# Reading the interface between a minibinder and a spore coat protein

The starting design was a 63-residue minibinder, modelled with its second helix lying along a helical face of a spore coat protein from Bacillota. Its third strand ran beside a more extended stretch of the target.

Target sequence: MSMNLANSVSLSNKERSLLEDQKSHEAMCIQKYTNYANQARDSQLKQLFLNNASIEQEHLNSINTILQGQVPDTNNKQNTNNINSNMNSSSSSAGSQVSDADMCKDMLMTEKYISGTYDTSIFEFKDTNVRNVLNHIQKEEQQHGESIYKYMESKGLYSIQ

Starting binder sequence: DEAEEYMRRLIRVAEKMGLDPKLSEDDDGNFVLRFYDDGEEVENTIPRNYAKGFLEVYEKLAQ

Co-folded model of the target and the binder:
């Protein structure tokens, strides 16, 4: 089977190591979003976290494609979350669960960290197409942060003094 | 196509989860997935190349 050389990439050991690091970061992010989605009391927040987790899974899939010597296609429109009505939320949980606000703060910090790791690692790659893929992923991490910020703002959870 | 198959599978998973899913496409060819739960509608616009990731996450949740 012939490989399409226009979409092939050869990675150095350093580049491969950096991608394995980013793969671990993406896996962590998926786990955090899905765990928090299961704990979220507001169903709008649950769906925001699941939407973000689903996009992070595509980030992981893209990184795996690069690790296999291919350049994935990332040209598409951004995912959006729309809530057309308020849901009456009833929390069934009592005890020491993480609050929805604390989950948001944690994920904002997580997205900021991950975006920073992409920012520094991108400079270490030779292939322009790989750099563009990683930059596209980094943009989506920033967009996840924006969606969380806007959610917090809409619910009055974000303290701006 | 593969994206349509991923979305058909996602619909089946969401039905199993009780989310009452509805699937359509927008003018740009993106999937528009709506869930309904107790009168609340959640809408996701899913570009075709993201369909697999959405399926993978929801399949894990349904386990």

From that helix, binder Tyr50, Phe54, Val57 and Leu61 rested against the target. On the strand, binder Val42 touched target Gln47 and Ile83, while in a loop, binder Asp28 formed a salt bridge with target Lys77.

Every structure and outcome here came from computer prediction, with no experimental confirmation. Each mutant was built on the best design so far and compared with it.

## 1. Gly53→Ala and Phe54→Tyr

Both mutations lay in the binder's second helix. The backbone of Gly53 had hydrogen-bonded to target Glu58, and Phe54 had rested on target Asn51, Ser54 and Asn79.

Against the starting design, this mutant ranked far lower for predicted binding and was dropped. It could not be placed reliably on the target. Each mutation added a little bulk at the interface, so crowding was one possibility, but neither could be blamed individually.

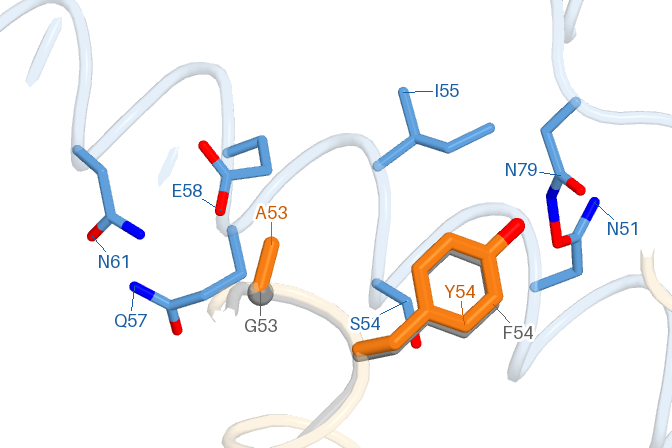
Gly53→Ala and Phe54→Tyr overlaid on the earlier pose near target Asn51, Ser54 and Glu58, with old side chains gray, new ones orange and target residues blue. The close-ups each come from a single predicted structure, whose polar contacts are dashed; the text goes by what most predictions agree on, which may be fewer bonds.

## 2. Ala14→Met and Phe54→Tyr

Binder Ala14, in the first helix, had made no consistent contact with the target. Phe54 had sat against target Asn51, Ser54 and Asn79.

The binder bearing both mutations was predicted to stick far better, and it became the best design so far. Tyr54 stayed against target Asn51 and Ser54 and added a hydrogen bond to Asn51, suggesting that a ring with a hydroxyl suited this polar patch. Elsewhere, binder Asp37 gained a salt bridge with target Lys46 and binder Lys60 a hydrogen bond to target Gln57, while binder Glu43 lost its hydrogen bond to target Asn82.

Met14 still made no lasting target contact, but it might have acted through the binder's fold, so Tyr54 could not take sole credit.

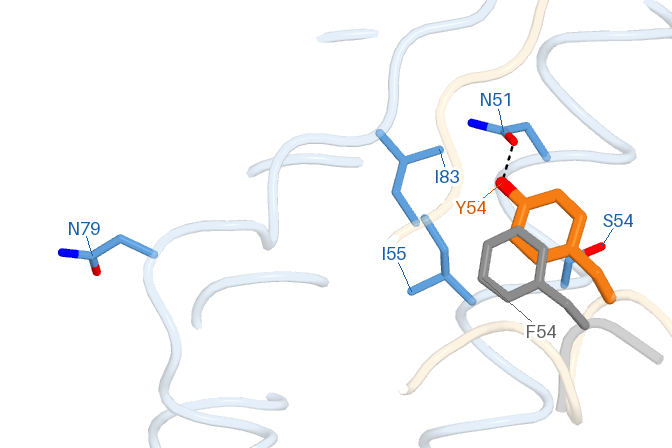
Phe54→Tyr beside target Asn51, Ser54 and Ile55.

## 3. Glu56→Lys and Val57→Ala

In the second helix, binder Glu56 had leaned on target Gln57 and hydrogen-bonded to target Asn61. Its neighbour Val57 had covered target Ala53, Ser54 and Gln57.

Predicted binding deteriorated sharply, and the pair was discarded. No dependable pose emerged. Lysine cannot accept hydrogen bonds as a carboxylate does, and alanine covers less surface than valine, so either change could have hurt.

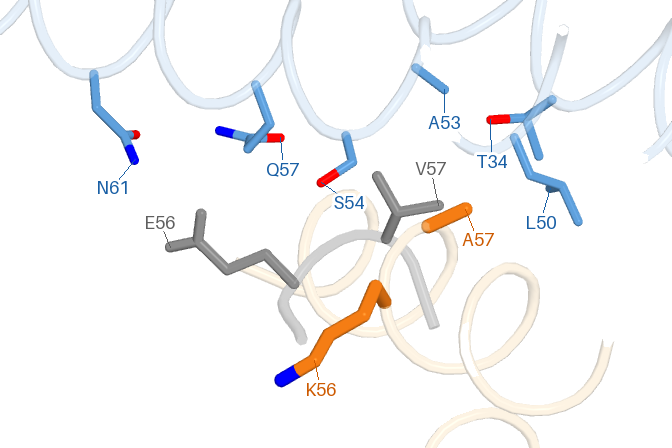
Glu56→Lys and Val57→Ala near target Ala53, Ser54, Gln57 and Asn61.

## 4. Tyr50→Phe

This mutation removed one hydroxyl from the second helix. Binder Tyr50 had nestled against target Ile55, Glu58 and Glu140, hydrogen-bonding to target His136 and Glu140.

The mutant ranked far below the best design so far for predicted binding, so tyrosine stayed. Its placement on the target was uncertain. Since phenylalanine preserves the ring, the likeliest explanation was that the hydroxyl's hydrogen bonds helped anchor the helix.

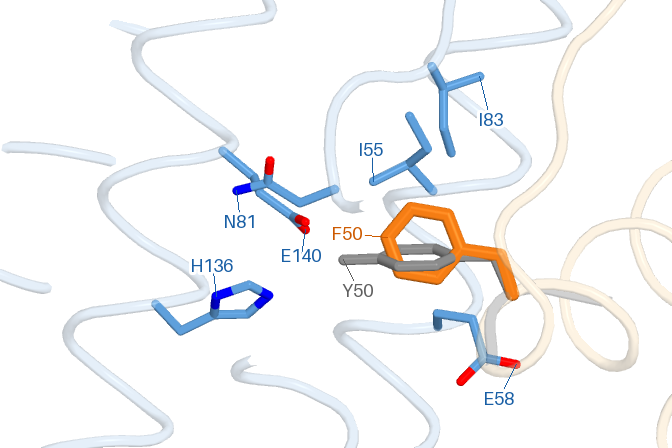
Tyr50→Phe overlaid on the earlier pose, with target Ile55, Glu58, His136 and Glu140.

## 5. Glu56→Met and Leu61→Lys

Binder Glu56 had engaged target Gln57 and Asn61. Near the end of the same helix, binder Leu61 had lain against target Leu50.

This binder was expected to stick far worse and was set aside. The model found no convincing arrangement for it. Methionine gave up a strong hydrogen-bond acceptor, and lysine brought charge to a hydrophobic contact. Both were plausible costs.

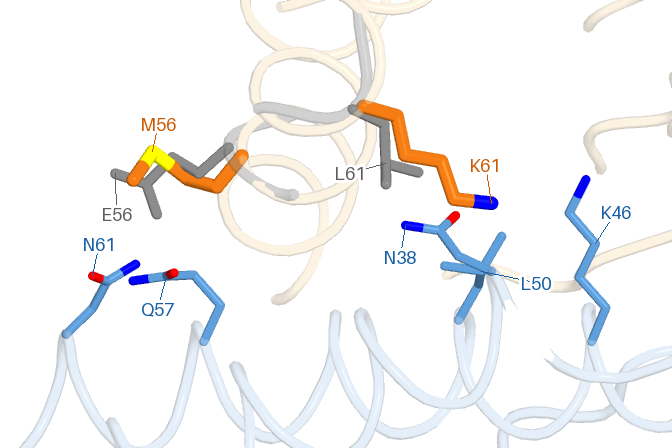
Glu56→Met and Leu61→Lys overlaid on the earlier pose near target Leu50, Gln57 and Asn61.

## 6. Glu43→Met and Lys52→Arg

By this point, binder Glu43 in the third strand only grazed target Asn86. Binder Lys52, in the second helix, brushed target Glu58 and Asn61.

Computed binding fell steeply, and neither mutation was kept. The complex had no trustworthy pose, and such light original contacts did not explain the loss.

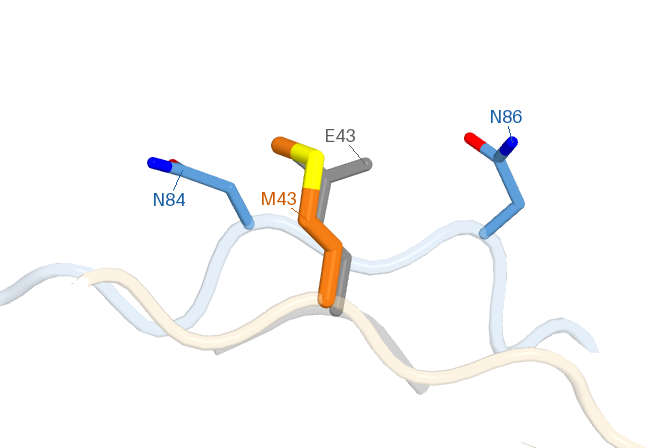
Glu43→Met beside target Asn84 and Asn86.

## 7. Glu41→Arg and Glu43→Trp

Both mutations sat in the binder's third strand. Glu41 had lacked a regular target partner, and Glu43 had only skimmed target Asn86.

Next to the best design so far, the mutant ranked far lower for predicted binding and was dropped. It found no clear position on the target. Removing two negative charges and adding bulky side chains might have disturbed the strand, though the contacts offered no direct explanation.

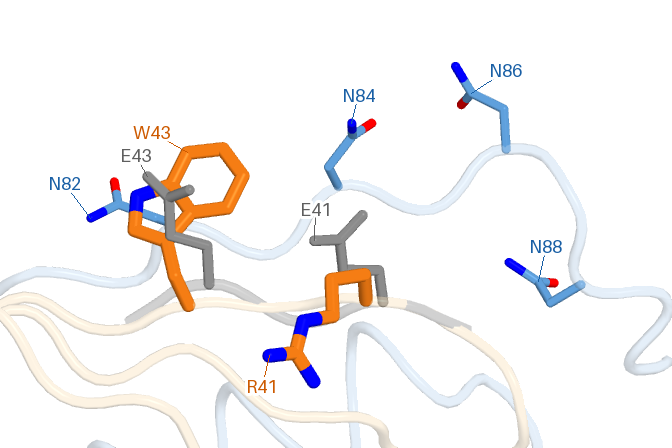
Glu41→Arg and Glu43→Trp near target Asn82, Asn84, Asn86 and Asn88.

## 8. Phe35→Thr and Glu40→Tyr

Binder Phe35, in the second strand, had pressed against target Gln47. Glu40, in the third, had hydrogen-bonded to target Ser43 and touched target Met87.

With these mutations, the binder was predicted to stick worse, and they were left behind. Thr35 hardly reached target Gln47, while Tyr40 lay on target Ser43 and Gln44 without the old hydrogen bond. Binder Tyr58 gained contact with target Leu50, but hydrogen bonds from binder Asp37 to target Gln47 and binder Lys60 to target Gln57 disappeared. The new packing apparently did not offset the losses.

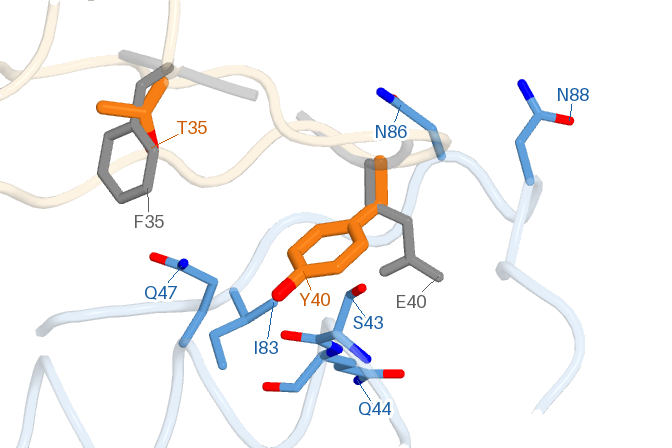
Phe35→Thr and Glu40→Tyr near target Ser43, Gln44 and Gln47, with the old binder overlaid on the new pose.

## 9. Phe35→Thr

Here threonine alone replaced the binder ring that had rested on target Gln47.

Modelled binding deteriorated, so Phe35 remained. Thr35 again made only glancing contact. Binder Asp37 lost both its salt bridge with target Lys46 and its hydrogen bond to target Gln47, and binder Lys60 let go of target Gln57.

Threonine was thus enough to cause a decline without Tyr40. The large ring probably both covered target Gln47 and helped hold nearby polar contacts in place.

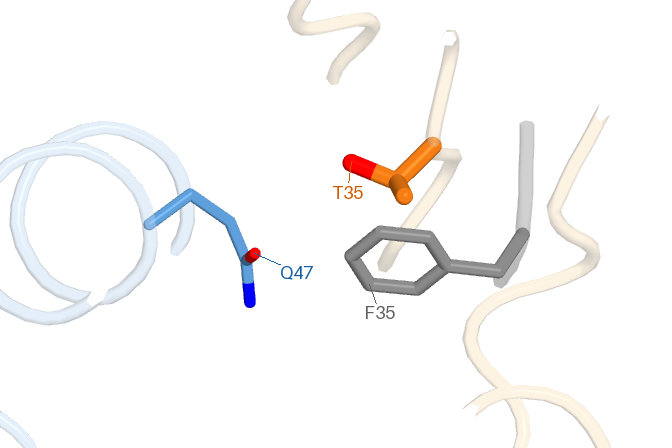
Phe35→Thr beside target Gln47.

## 10. Glu56→Leu and Lys60→Leu

These binder residues lay a helical turn apart. Glu56 had touched target Gln57 and hydrogen-bonded to target Asn61, while Lys60 had hydrogen-bonded to target Gln57.

The double leucine mutant ranked far lower for predicted binding and was discarded. The binder shifted on the target: Leu56 still met target Gln57, Leu60 just brushed target Ile30, and binder Tyr50 lost its hydrogen bond to target His136. Leucine side chains cannot hydrogen-bond, so the pair was probably a poor match for these target amides.

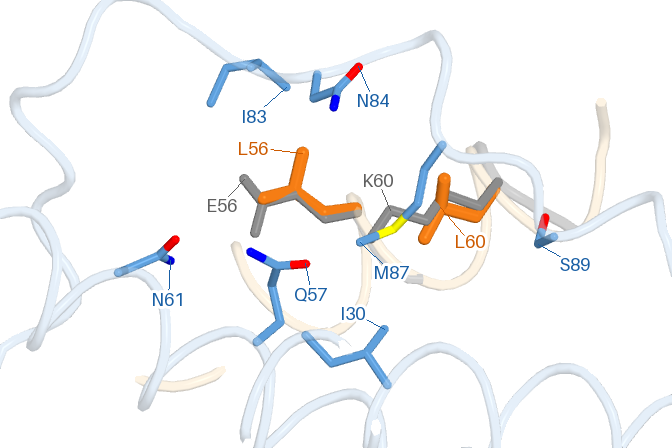
Glu56→Leu and Lys60→Leu with target Ile30, Gln57 and Asn61, the old binder overlaid on the new pose.

## 11. Asn44→Leu

Binder Asn44, in the third strand, had made only faint contact with target Gln47 and Asn51.

The binder bearing leucine was predicted to stick better and became the best design so far. Leu44 settled against target Ile83. On either side, backbone-to-backbone hydrogen bonds formed between binder Glu43 and target Asn84, and between binder Thr45 and target Asn82, although binder Lys60 lost its bond to target Gln57.

Replacing an underused polar side chain with a hydrophobic one probably helped align the two chains, letting their backbones pair as in a β-sheet.

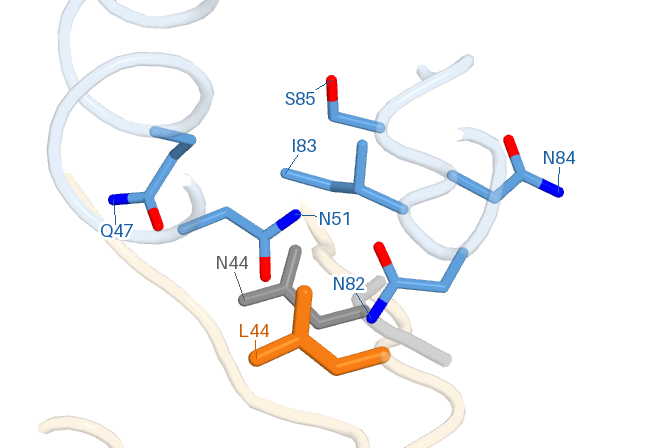
Asn44→Leu near target Asn82, Ile83 and Asn84.

## 12. Phe35→Tyr and Gly53→His

Binder Phe35 had covered target Gln47 from the second strand, and the backbone of Gly53 had hydrogen-bonded to target Glu58 from the second helix.

Predicted binding deteriorated badly, and the pair was dropped. No reliable pose was found. Histidine may have been too large where glycine had allowed the helices to approach closely, but the added hydroxyl at position 35 could also have contributed.

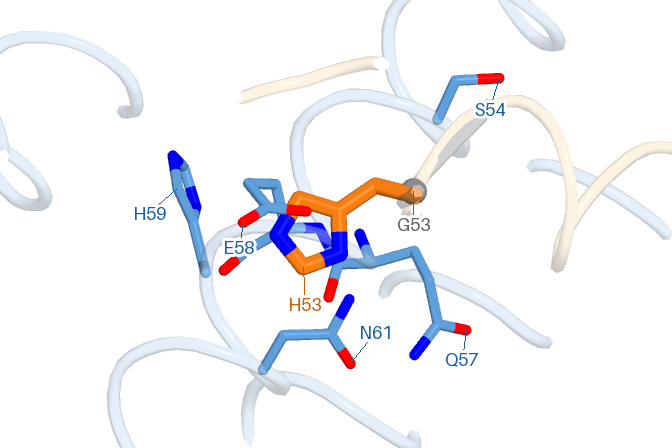
Gly53→His overlaid on the earlier pose near target Ser54, Gln57 and Glu58.

## 13. Val42→Phe and Gly53→Ala

Binder Val42 had touched target Gln47 and Ile83 from the third strand. Gly53 still offered target Glu58 a backbone hydrogen bond.

This mutant ranked higher for predicted binding and took over as the best design so far. Phe42 retained valine's partners and also reached target Ser43, Gln44 and Ser85, while Ala53 tucked against target Gln57 and Glu58. Binder Glu40 gained a hydrogen bond to target Gln44 and contact with target Met87, though it also approached the like-charged target Asp42.

Fuller packing probably explained the gain, but the two contributions could not be separated. Ala53 and Tyr54, which had fared poorly together in the first mutant, now coexisted, so the surrounding sequence seemed to matter.

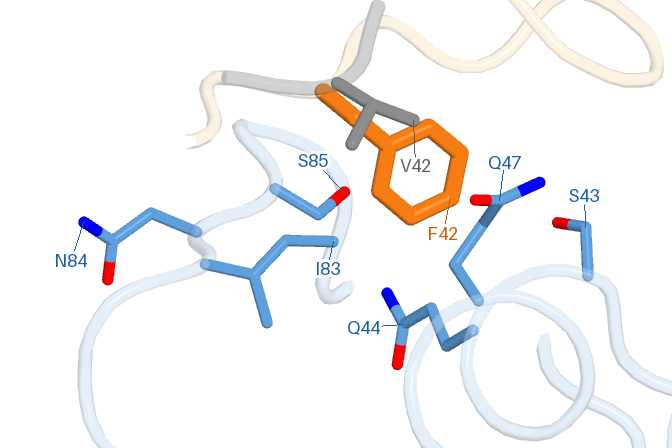
Val42→Phe among target Ser43, Gln44, Gln47, Ile83 and Ser85.

## 14. Val57→His

Binder Val57 had fitted against Ala53, Ser54 and Gln57 on the target helix.

With histidine there, the binder was expected to stick far worse, so valine stayed. The model could not settle on a pose. A larger, more polar ring probably suited this close contact poorly, compared with compact, nonpolar valine.

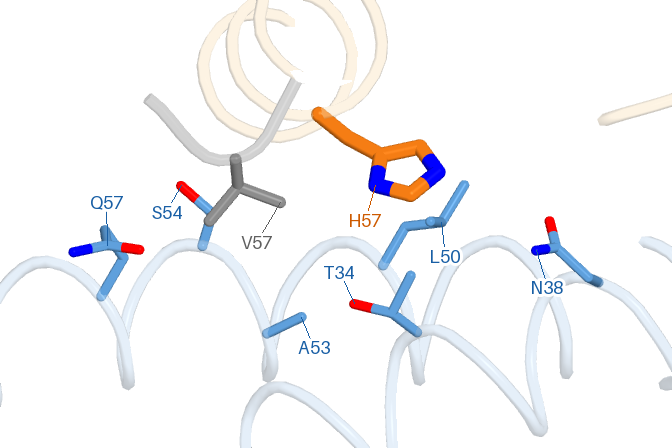
Val57→His near target Leu50, Ala53, Ser54 and Gln57.

## 15. Asp28→Asn and Ile46→Asn

Binder Asp28 had reached from its loop to form a salt bridge with target Lys77. Ile46, in the third strand, had made no sustained target contact.

Computed binding dropped greatly, and both mutations were discarded. The pose was again uncertain. Asn28 lacked the charge needed for the salt bridge, while Asn46 might have weakened the binder's own hydrophobic packing. Either could have been responsible.

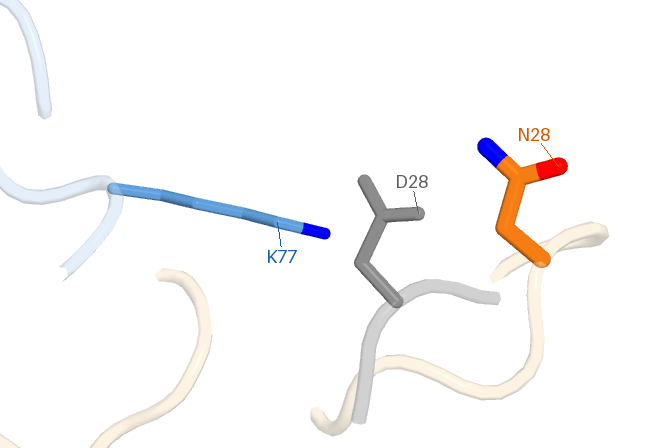
Asp28→Asn overlaid on the earlier pose beside target Lys77.

## 16. Glu56→Gln and Leu61→Lys

Binder Glu56 had kept its contacts with target Gln57 and Asn61, and binder Leu61 still met target Leu50.

Against the best design so far, this mutant ranked far lower for predicted binding and was dropped. It yielded no credible pose. Glutamine can still hydrogen-bond, which cast suspicion on Lys61, shared with the fifth mutant. However, every Glu56 replacement had also removed a negative charge, and neither position was changed alone.

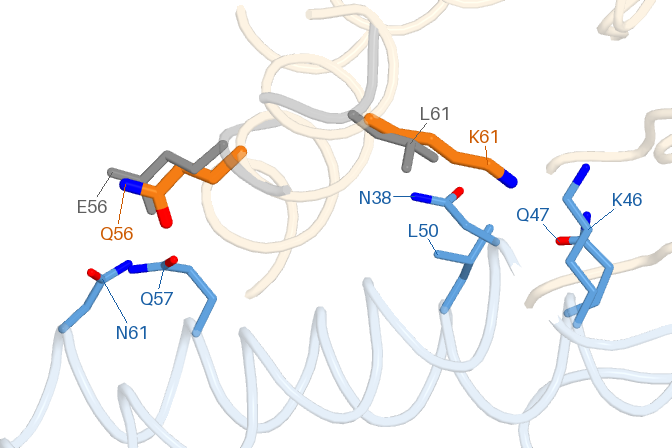
Glu56→Gln and Leu61→Lys overlaid on the earlier pose near target Leu50, Gln57 and Asn61.

## What this target wants from a binder

The best design overall was the thirteenth mutant, carrying Ala14→Met, Val42→Phe, Asn44→Leu, Gly53→Ala and Phe54→Tyr. It had a confidently modelled interface and far better predicted binding than the starting design.

Final binder sequence: DEAEEYMRRLIRVMEKMGLDPKLSEDDDGNFVLRFYDDGEEFELTIPRNYAKAYLEVYEKLAQ

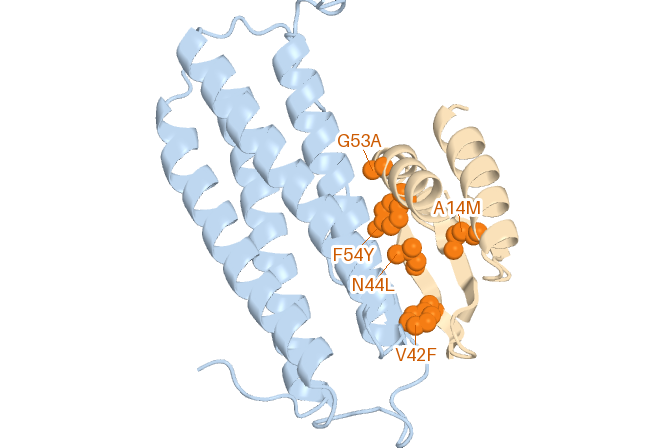
The final complex, with the target pale blue, the binder pale orange and side chains that differ from the start shown as orange spheres.

On the binder's second helix, the predictions favored Tyr50, with its hydroxyl available to target His136 and Glu140, and compact Val57 against target Ala53 and Ser54. Small Ala53 and hydrogen-bonding Tyr54 also fitted, though each arrived with another mutation.

On the strands, they favored substantial hydrophobic side chains: Phe35 over target Gln47, Leu44 against target Ile83 and, less certainly, Phe42 touching both. These accompanied backbone pairing with target Asn82, Asn84 and Asn86.

Around the edges, the preferred design kept binder Asp28 and Asp37 opposite target Lys77 and Lys46, binder Glu56 beside target Asn61, and binder Leu61 on target Leu50, although none was tested alone. The predictions argued most directly against removing the hydroxyl at binder position 50, shrinking position 35 to threonine, or putting a bulky polar ring at position 57.